# Ranking minibinder mutants against PqqD

The target is pyrroloquinoline quinone biosynthesis protein D (PqqD) from Rhodospirillales, and the site is a patch of strands and loops facing two helices of a 63-residue minibinder.

Target sequence: MARSAVSDTSQPRLADHVKLRFDAIRKRWVVMAPERMLLPDEVAVDVLKCCDGATPLATIIDRLATDYQAPVEVVGPDVVALLQDLCERGFVTT

Starting binder: GNKPKFKTVEEIVAYFVEVEGLSERTVRLNVSVVLEFYGVKPDDPSDEMFDFMRDYIEEVLIN

Structure prediction before any mutation:
């Protein structure tokens, strides 16, 4: 399964049948897909909450950099790497 | 709201196969994902796990 590289204008979204849900029992976020789950860390949750299919990646990075009080040059590569990994694993599409 | 409650894996499987028309194989695969997630064997799960299992299967296979 091939995936496109993410770019500043990509508008990422959760892939079909993939859901981000909060597990109230274990007090943590879970990415739910048929026959598999992913336990995202706090940064992954923040990124995935922005993945609505209508927000450009550049805007996502700007928002997160502002929220973290960190430079986009530090935040951007981490967000790109995360989204590329999630795309390769079938959890995100652009 | 008025979601069904289950006390065994076999009840969940029967419900989703017979009431929702899902494949038994597919339902059991997703049951196994939840059991591994909670670290329990199929014959000793908790009520809270069954609520999560029901909700997970509904969300990923029906909704």
């Amino acid at each position: 399964m091939a995936r496109s590289a993410v770019s500043d204008t990509s508008q990422p979204r959760l892939a079909d049948h993939v859901k981000l849900r909060f597990d109230a029992i274990r007090k943590r976020w879970v990415v739910m897909a048929p026959e598999r789950m992913l336990l995202p860390d706090e940064v992954a949750v923040d990124v995935l909450k922005c993945c609505d299919g209508a927000t450009p990646l550049a805007t996502i990075i700007d928002r997160l950099a502002t929220d973290y009080q960190a430079p986009v040059e530090v935040v951007g590569p981490d967000v790109v790497a995360l989204l590329q990994d999630l795309c390769e694993r079938g959890f995100v599409t652009t | 709201g008025n979601k069904p409650k289950f006390k065994t894996v076999e009840e969940i499987v029967a419900y989703f196969v017979e009431v929702e028309g899902l494949s038994e194989r597919t339902v059991r695969l997703n049951v196994s994902v939840v059991l591994e997630f909670y670290g329990v064997k199929p014959d000793d799960p908790s009520d809270e796990m069954f609520d999560f299992m029901r909700d997970y299967i509904e969300e990923v296979l029906i909704n």

The target's strands contribute Lys19, Arg21, Asp23, Val30, Met32, Ala33, Arg36, Met37 and Leu38, and its loops add His17, Ile25, Arg26, Pro34, Glu35 and Leu39. All structures and outcomes here are computed, so experiments might disagree. Each mutant is made from, and compared with, the best design so far, called the reference.

## 1. E48R/E59D

Q: Does E48R/E59D make the binder stick better?

A: No, predicted binding stays roughly where it was. Binder Arg48 still rests against target Ile25, and the shorter Asp59 keeps the salt bridge to target Arg21, which may explain the tolerance. The start remains the reference.

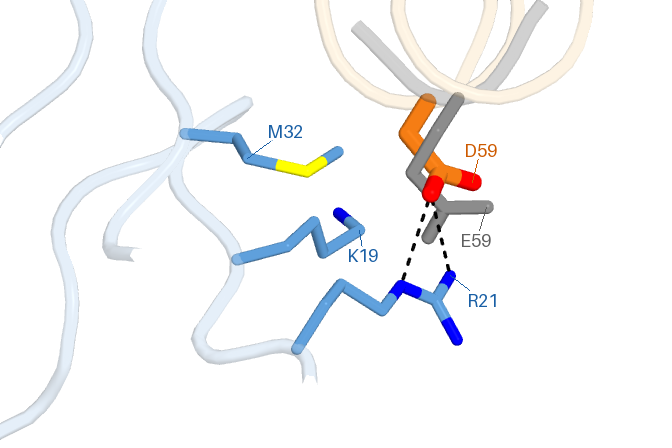
E59D, with the old side chain gray, the new one orange, and target Lys19, Arg21 and Met32 blue. These views use one predicted model apiece and draw its polar contacts as dashes; the text follows the consensus of the predictions, so the two can differ.

## 2. V60W

Q: How should V60W rank against the reference?

A: Below it, by prediction. Binder Val60 nestles against target Met32, Ala33 and Pro34. The mutant cannot be placed reliably, perhaps because tryptophan is too bulky there.

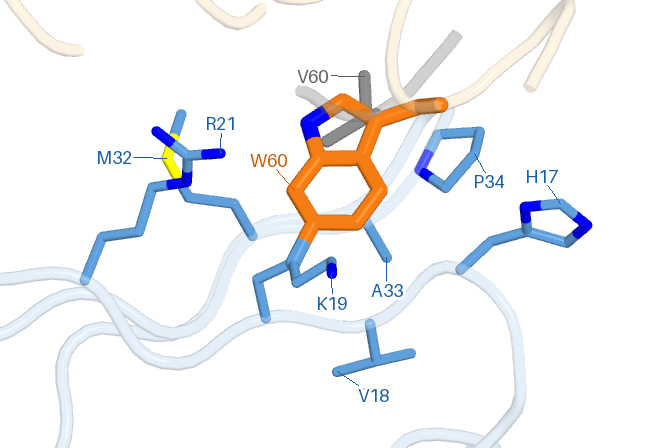
V60W beside target Met32, Ala33 and Pro34.

## 3. Y56E

Q: Is Y56E a gain or a loss for binding?

A: A predicted loss. Binder Tyr56 lies against target Met32 and Met37 and hydrogen-bonds to the backbone of Ala33, Glu35 and Arg36. Glutamate probably cannot do both jobs, and no convincing complex emerges.

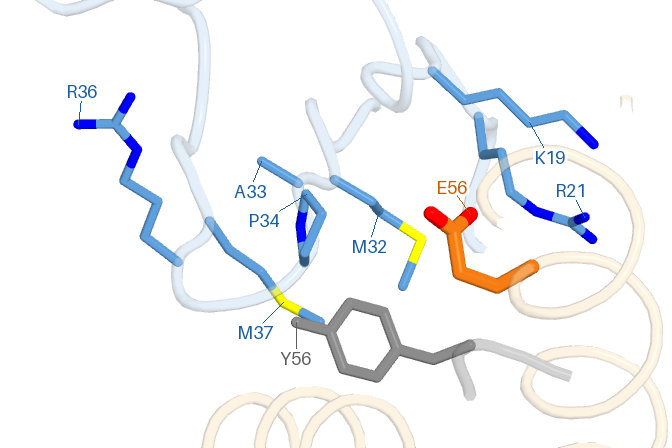
Y56E among target Met32, Ala33, Arg36 and Met37.

## 4. V60D

Q: Is V60D a favourable substitution?

A: No, it is computed to be unfavourable, and the binder's placement becomes uncertain. Burying a charge against nonpolar target Met32, Ala33 and Pro34 is probably costly.

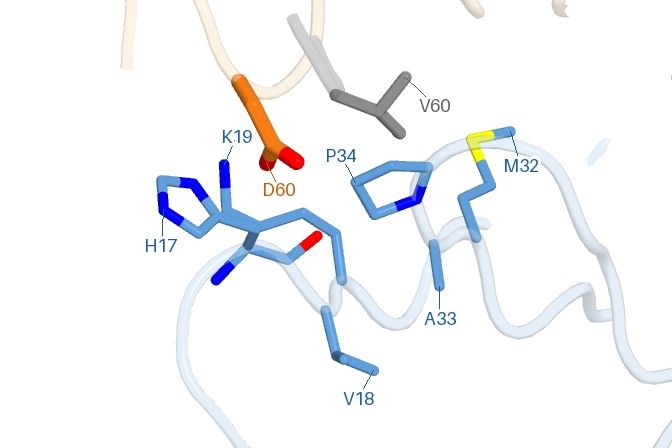
V60D laid onto the reference pose, near target Met32, Ala33 and Pro34.

## 5. Y38R/F52M

Q: After Y38R/F52M, does the binder attach better?

A: No, it is predicted to attach less well. In the reference, binder Tyr38 meets target Ile25 and Arg26, while binder Phe52 covers target Asp23, Met32 and Met37. With both rings gone there is no dependable pose, and neither substitution can be blamed alone.

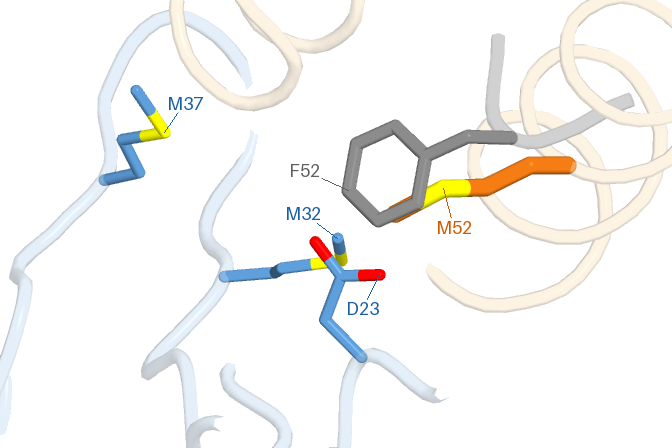
F52M beside target Asp23, Met32 and Met37.

## 6. L61Y

Q: Does L61Y help the binder stick?

A: Yes, it greatly improves predicted binding and becomes the reference. Binder Leu61 only grazes target Pro34, whereas Tyr61 lies against it. Aromatic rings pair well with proline, a plausible source of the gain. Binder Phe37 also trades contact with target Arg28 for Leu38.

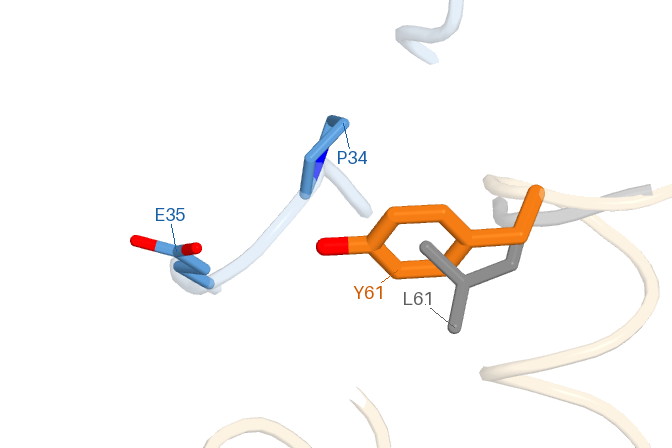
L61Y next to target Pro34 and Glu35.

## 7. Y61F

Q: Where does Y61F rank?

A: Below the reference in predicted binding. The ring still meets target Pro34, so the hydroxyl seems to matter, perhaps indirectly. Binder Val34 loses contact with target Met37, binder Tyr56 its hydrogen bond to target Arg36, and binder Glu59 a salt bridge to target Lys19.

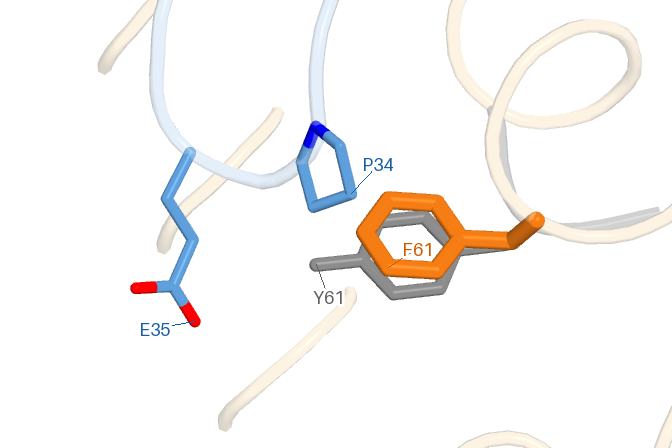
Y61F beside target Pro34 and Glu35.

## 8. N30S/F52V

Q: Would you call N30S/F52V a gain or a loss?

A: Seemingly neither; the prediction is a wash, and the reference stands. Binder Ser30 gives up asparagine's hydrogen bond to the backbone of target Glu35, and position 52 leaves target Met32 and Met37 for Ile25. The old contacts may be dispensable, or the two effects may cancel.

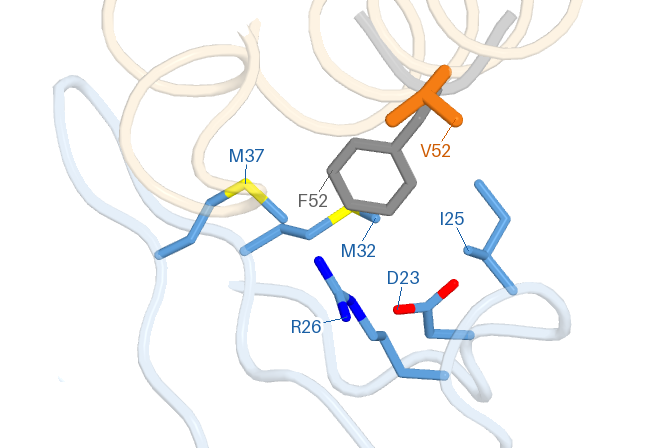
F52V with target Ile25, Met32 and Met37.

## 9. Y56I

Q: Does Y56I count as favourable?

A: No, it is predicted to be strongly unfavourable, leaving no trustworthy pose. Isoleucine is hydrophobic, but its side chain cannot hydrogen-bond to the target backbone. Together with Y56E, this suggests the position needs both ring and hydroxyl.

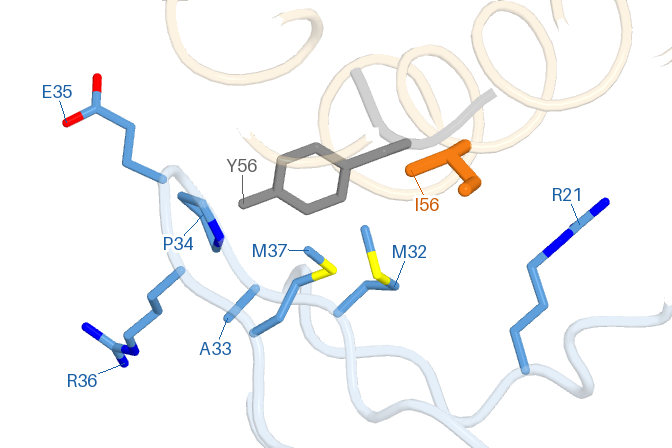
Y56I among target Met32, Ala33, Glu35, Arg36 and Met37.

## 10. V33T

Q: With V33T, does the binder attach better than before?

A: Yes, it is modelled to attach better and becomes the reference. Threonine resembles valine in shape and keeps the contacts with target Glu35, Arg36 and Met37. It adds a hydrogen bond to that glutamate's backbone, the likely benefit.

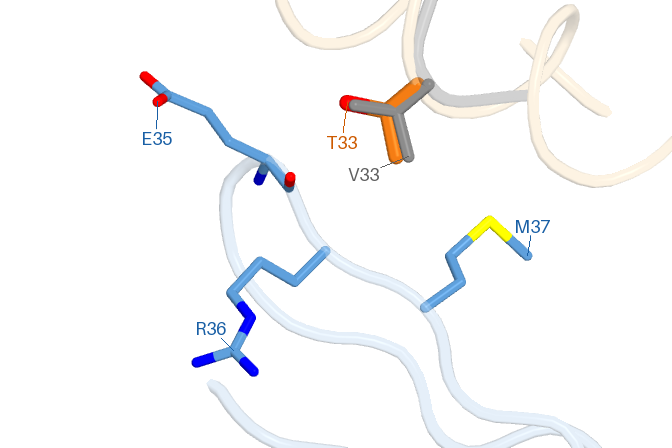
V33T against target Glu35, Arg36 and Met37.

## 11. L29R/E48D

Q: Does L29R/E48D tighten the binder's hold?

A: Yes, predicted binding improves, and both substitutions are carried forward. Binder Arg29 keeps leucine's contact with target Glu35 and adds a salt bridge to it. Binder Asp48, like the glutamate before it, touches target Ile25 and pairs with Arg26. The added bridge is a tempting explanation, but this mutant does not isolate it.

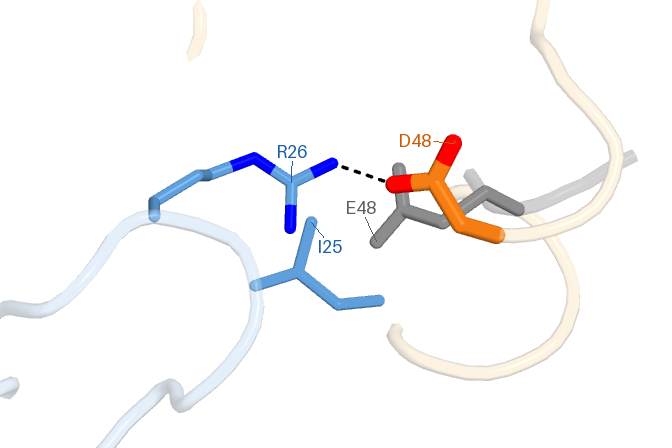
E48D beside target Ile25 and Arg26.

## 12. T33Y/E59D

Q: How does T33Y/E59D compare with the reference?

A: It is predicted to fall far below. At binder position 33, the hydrogen bond moves from the backbone of target Glu35 to that of Met37, while binder Asp59 keeps glutamate's contacts. Binder Phe37 loses target Val30 and Leu38, and binder Tyr38 its hydrogen bond to target Asp23. The larger residue may displace that helix, though the two substitutions are not separated.

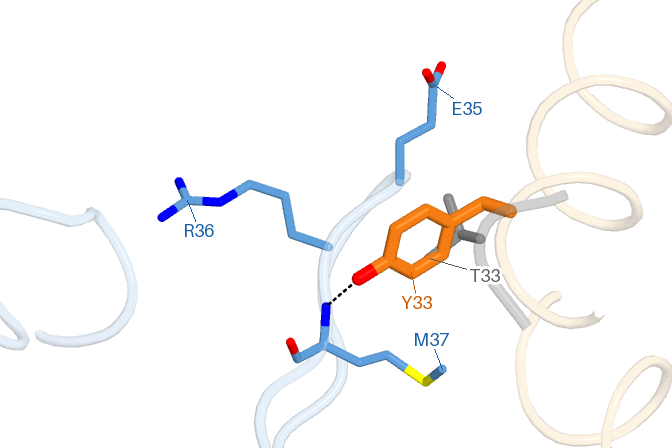
T33Y against target Glu35, Arg36 and Met37.

## 13. R29K/D48E

Q: Is R29K/D48E a gain or a loss?

A: A large predicted loss, although both charges are conserved. Binder Lys29 still touches target Glu35, and binder Glu48 target Ile25, but the salt bridges to target Glu35 and Arg26 disappear. Side-chain reach and shape appear to matter beyond charge.

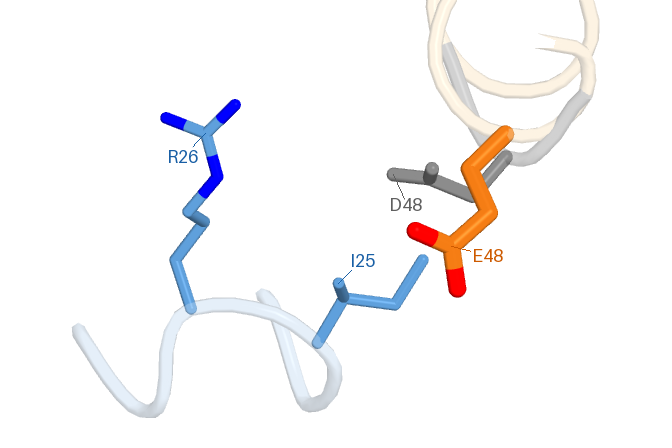
D48E near target Ile25 and Arg26.

## 14. D48E/Y61L

Q: Is D48E/Y61L favourable for binding?

A: No, the prediction is unfavourable. Binder Glu48 lacks the salt bridge to target Arg26, while binder Leu61 still reaches target Pro34. Hydrogen bonds from binder Tyr56 to target Arg36 and from binder Glu59 to target Lys19 also go. Either substitution could contribute.

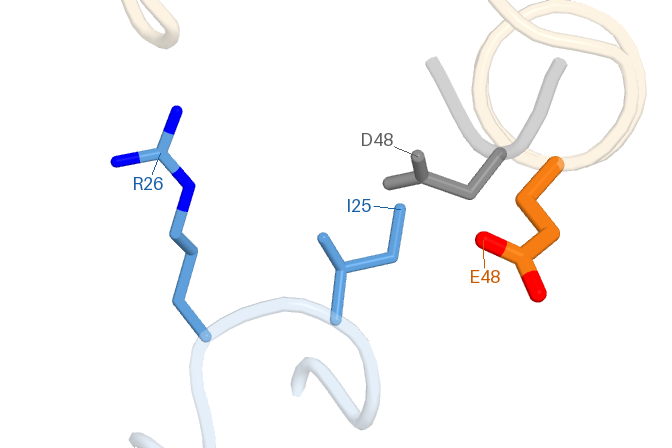
D48E with target Ile25 and Arg26.

## 15. Y61L

Q: After Y61L alone, does the binder attach better?

A: No, it is expected to attach far less well. Contact with target Pro34 persists, but binder Tyr56, Glu59 and Val60 lose hydrogen bonds to target Arg36, Lys19 and His17, respectively. Tyrosine may help seat this whole stretch of helix. The contacts do not clearly explain why the loss is milder alongside D48E.

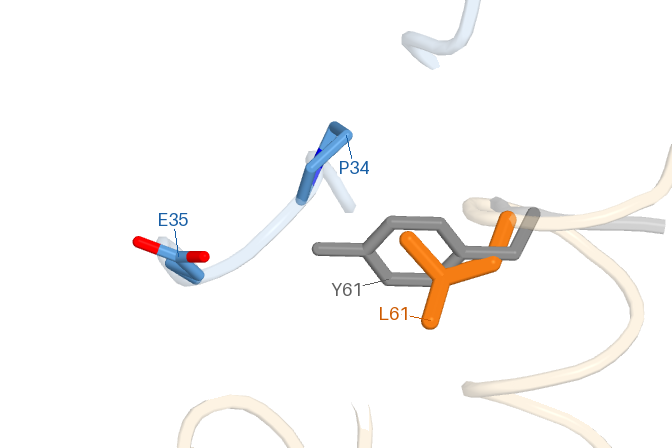
Y61L beside target Pro34 and Glu35.

## 16. F37K

Q: Does F37K make the binder stick better?

A: No, it makes predicted binding much worse, and no reliable complex is found. Binder Phe37 covers target Val30, Met37, Leu38 and Leu39, a hydrophobic patch that probably suits a flexible, charged lysine poorly.

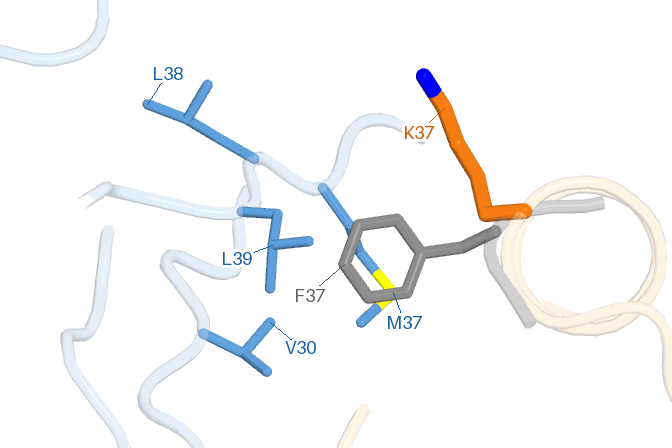
F37K laid onto the reference pose, near target Val30, Met37, Leu38 and Leu39.

## What this target wants

The best design carries L29R/V33T/E48D/L61Y. It ranks far above the start in predicted binding, and its interface is modelled with confidence.

Final binder: GNKPKFKTVEEIVAYFVEVEGLSERTVRRNVSTVLEFYGVKPDDPSDDMFDFMRDYIEEVYIN

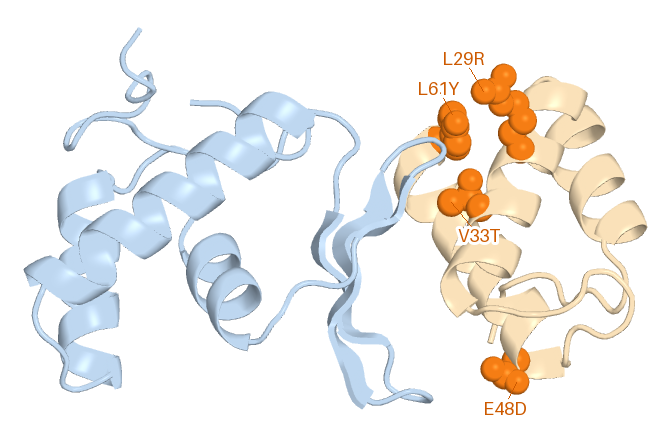
The final complex, with the target pale blue, the binder pale orange, and side chains that differ from the start as orange spheres.

The predictions favor aromatic anchors on the binder: Phe37 on the hydrophobic patch around target Val30 and Met37, Tyr56 against the target's methionines and nearby backbone, and Tyr61 on target Pro34. Beside them, binder position 60 does best with compact, nonpolar valine.

Around target Glu35, they favor a small hydrogen-bonding threonine at binder position 33 and an arginine at 29, whose benefit is seen only together with binder Asp48 facing target Arg26. Either acid at binder position 59 pairs with target Arg21, and binder positions 30 and 52 tolerate the smaller residues tried together there.

They argue against charges at binder positions 37, 56 and 60, against tryptophan at 60 and probably bulk at 33, and against replacing either anchoring tyrosine, even with phenylalanine at 61.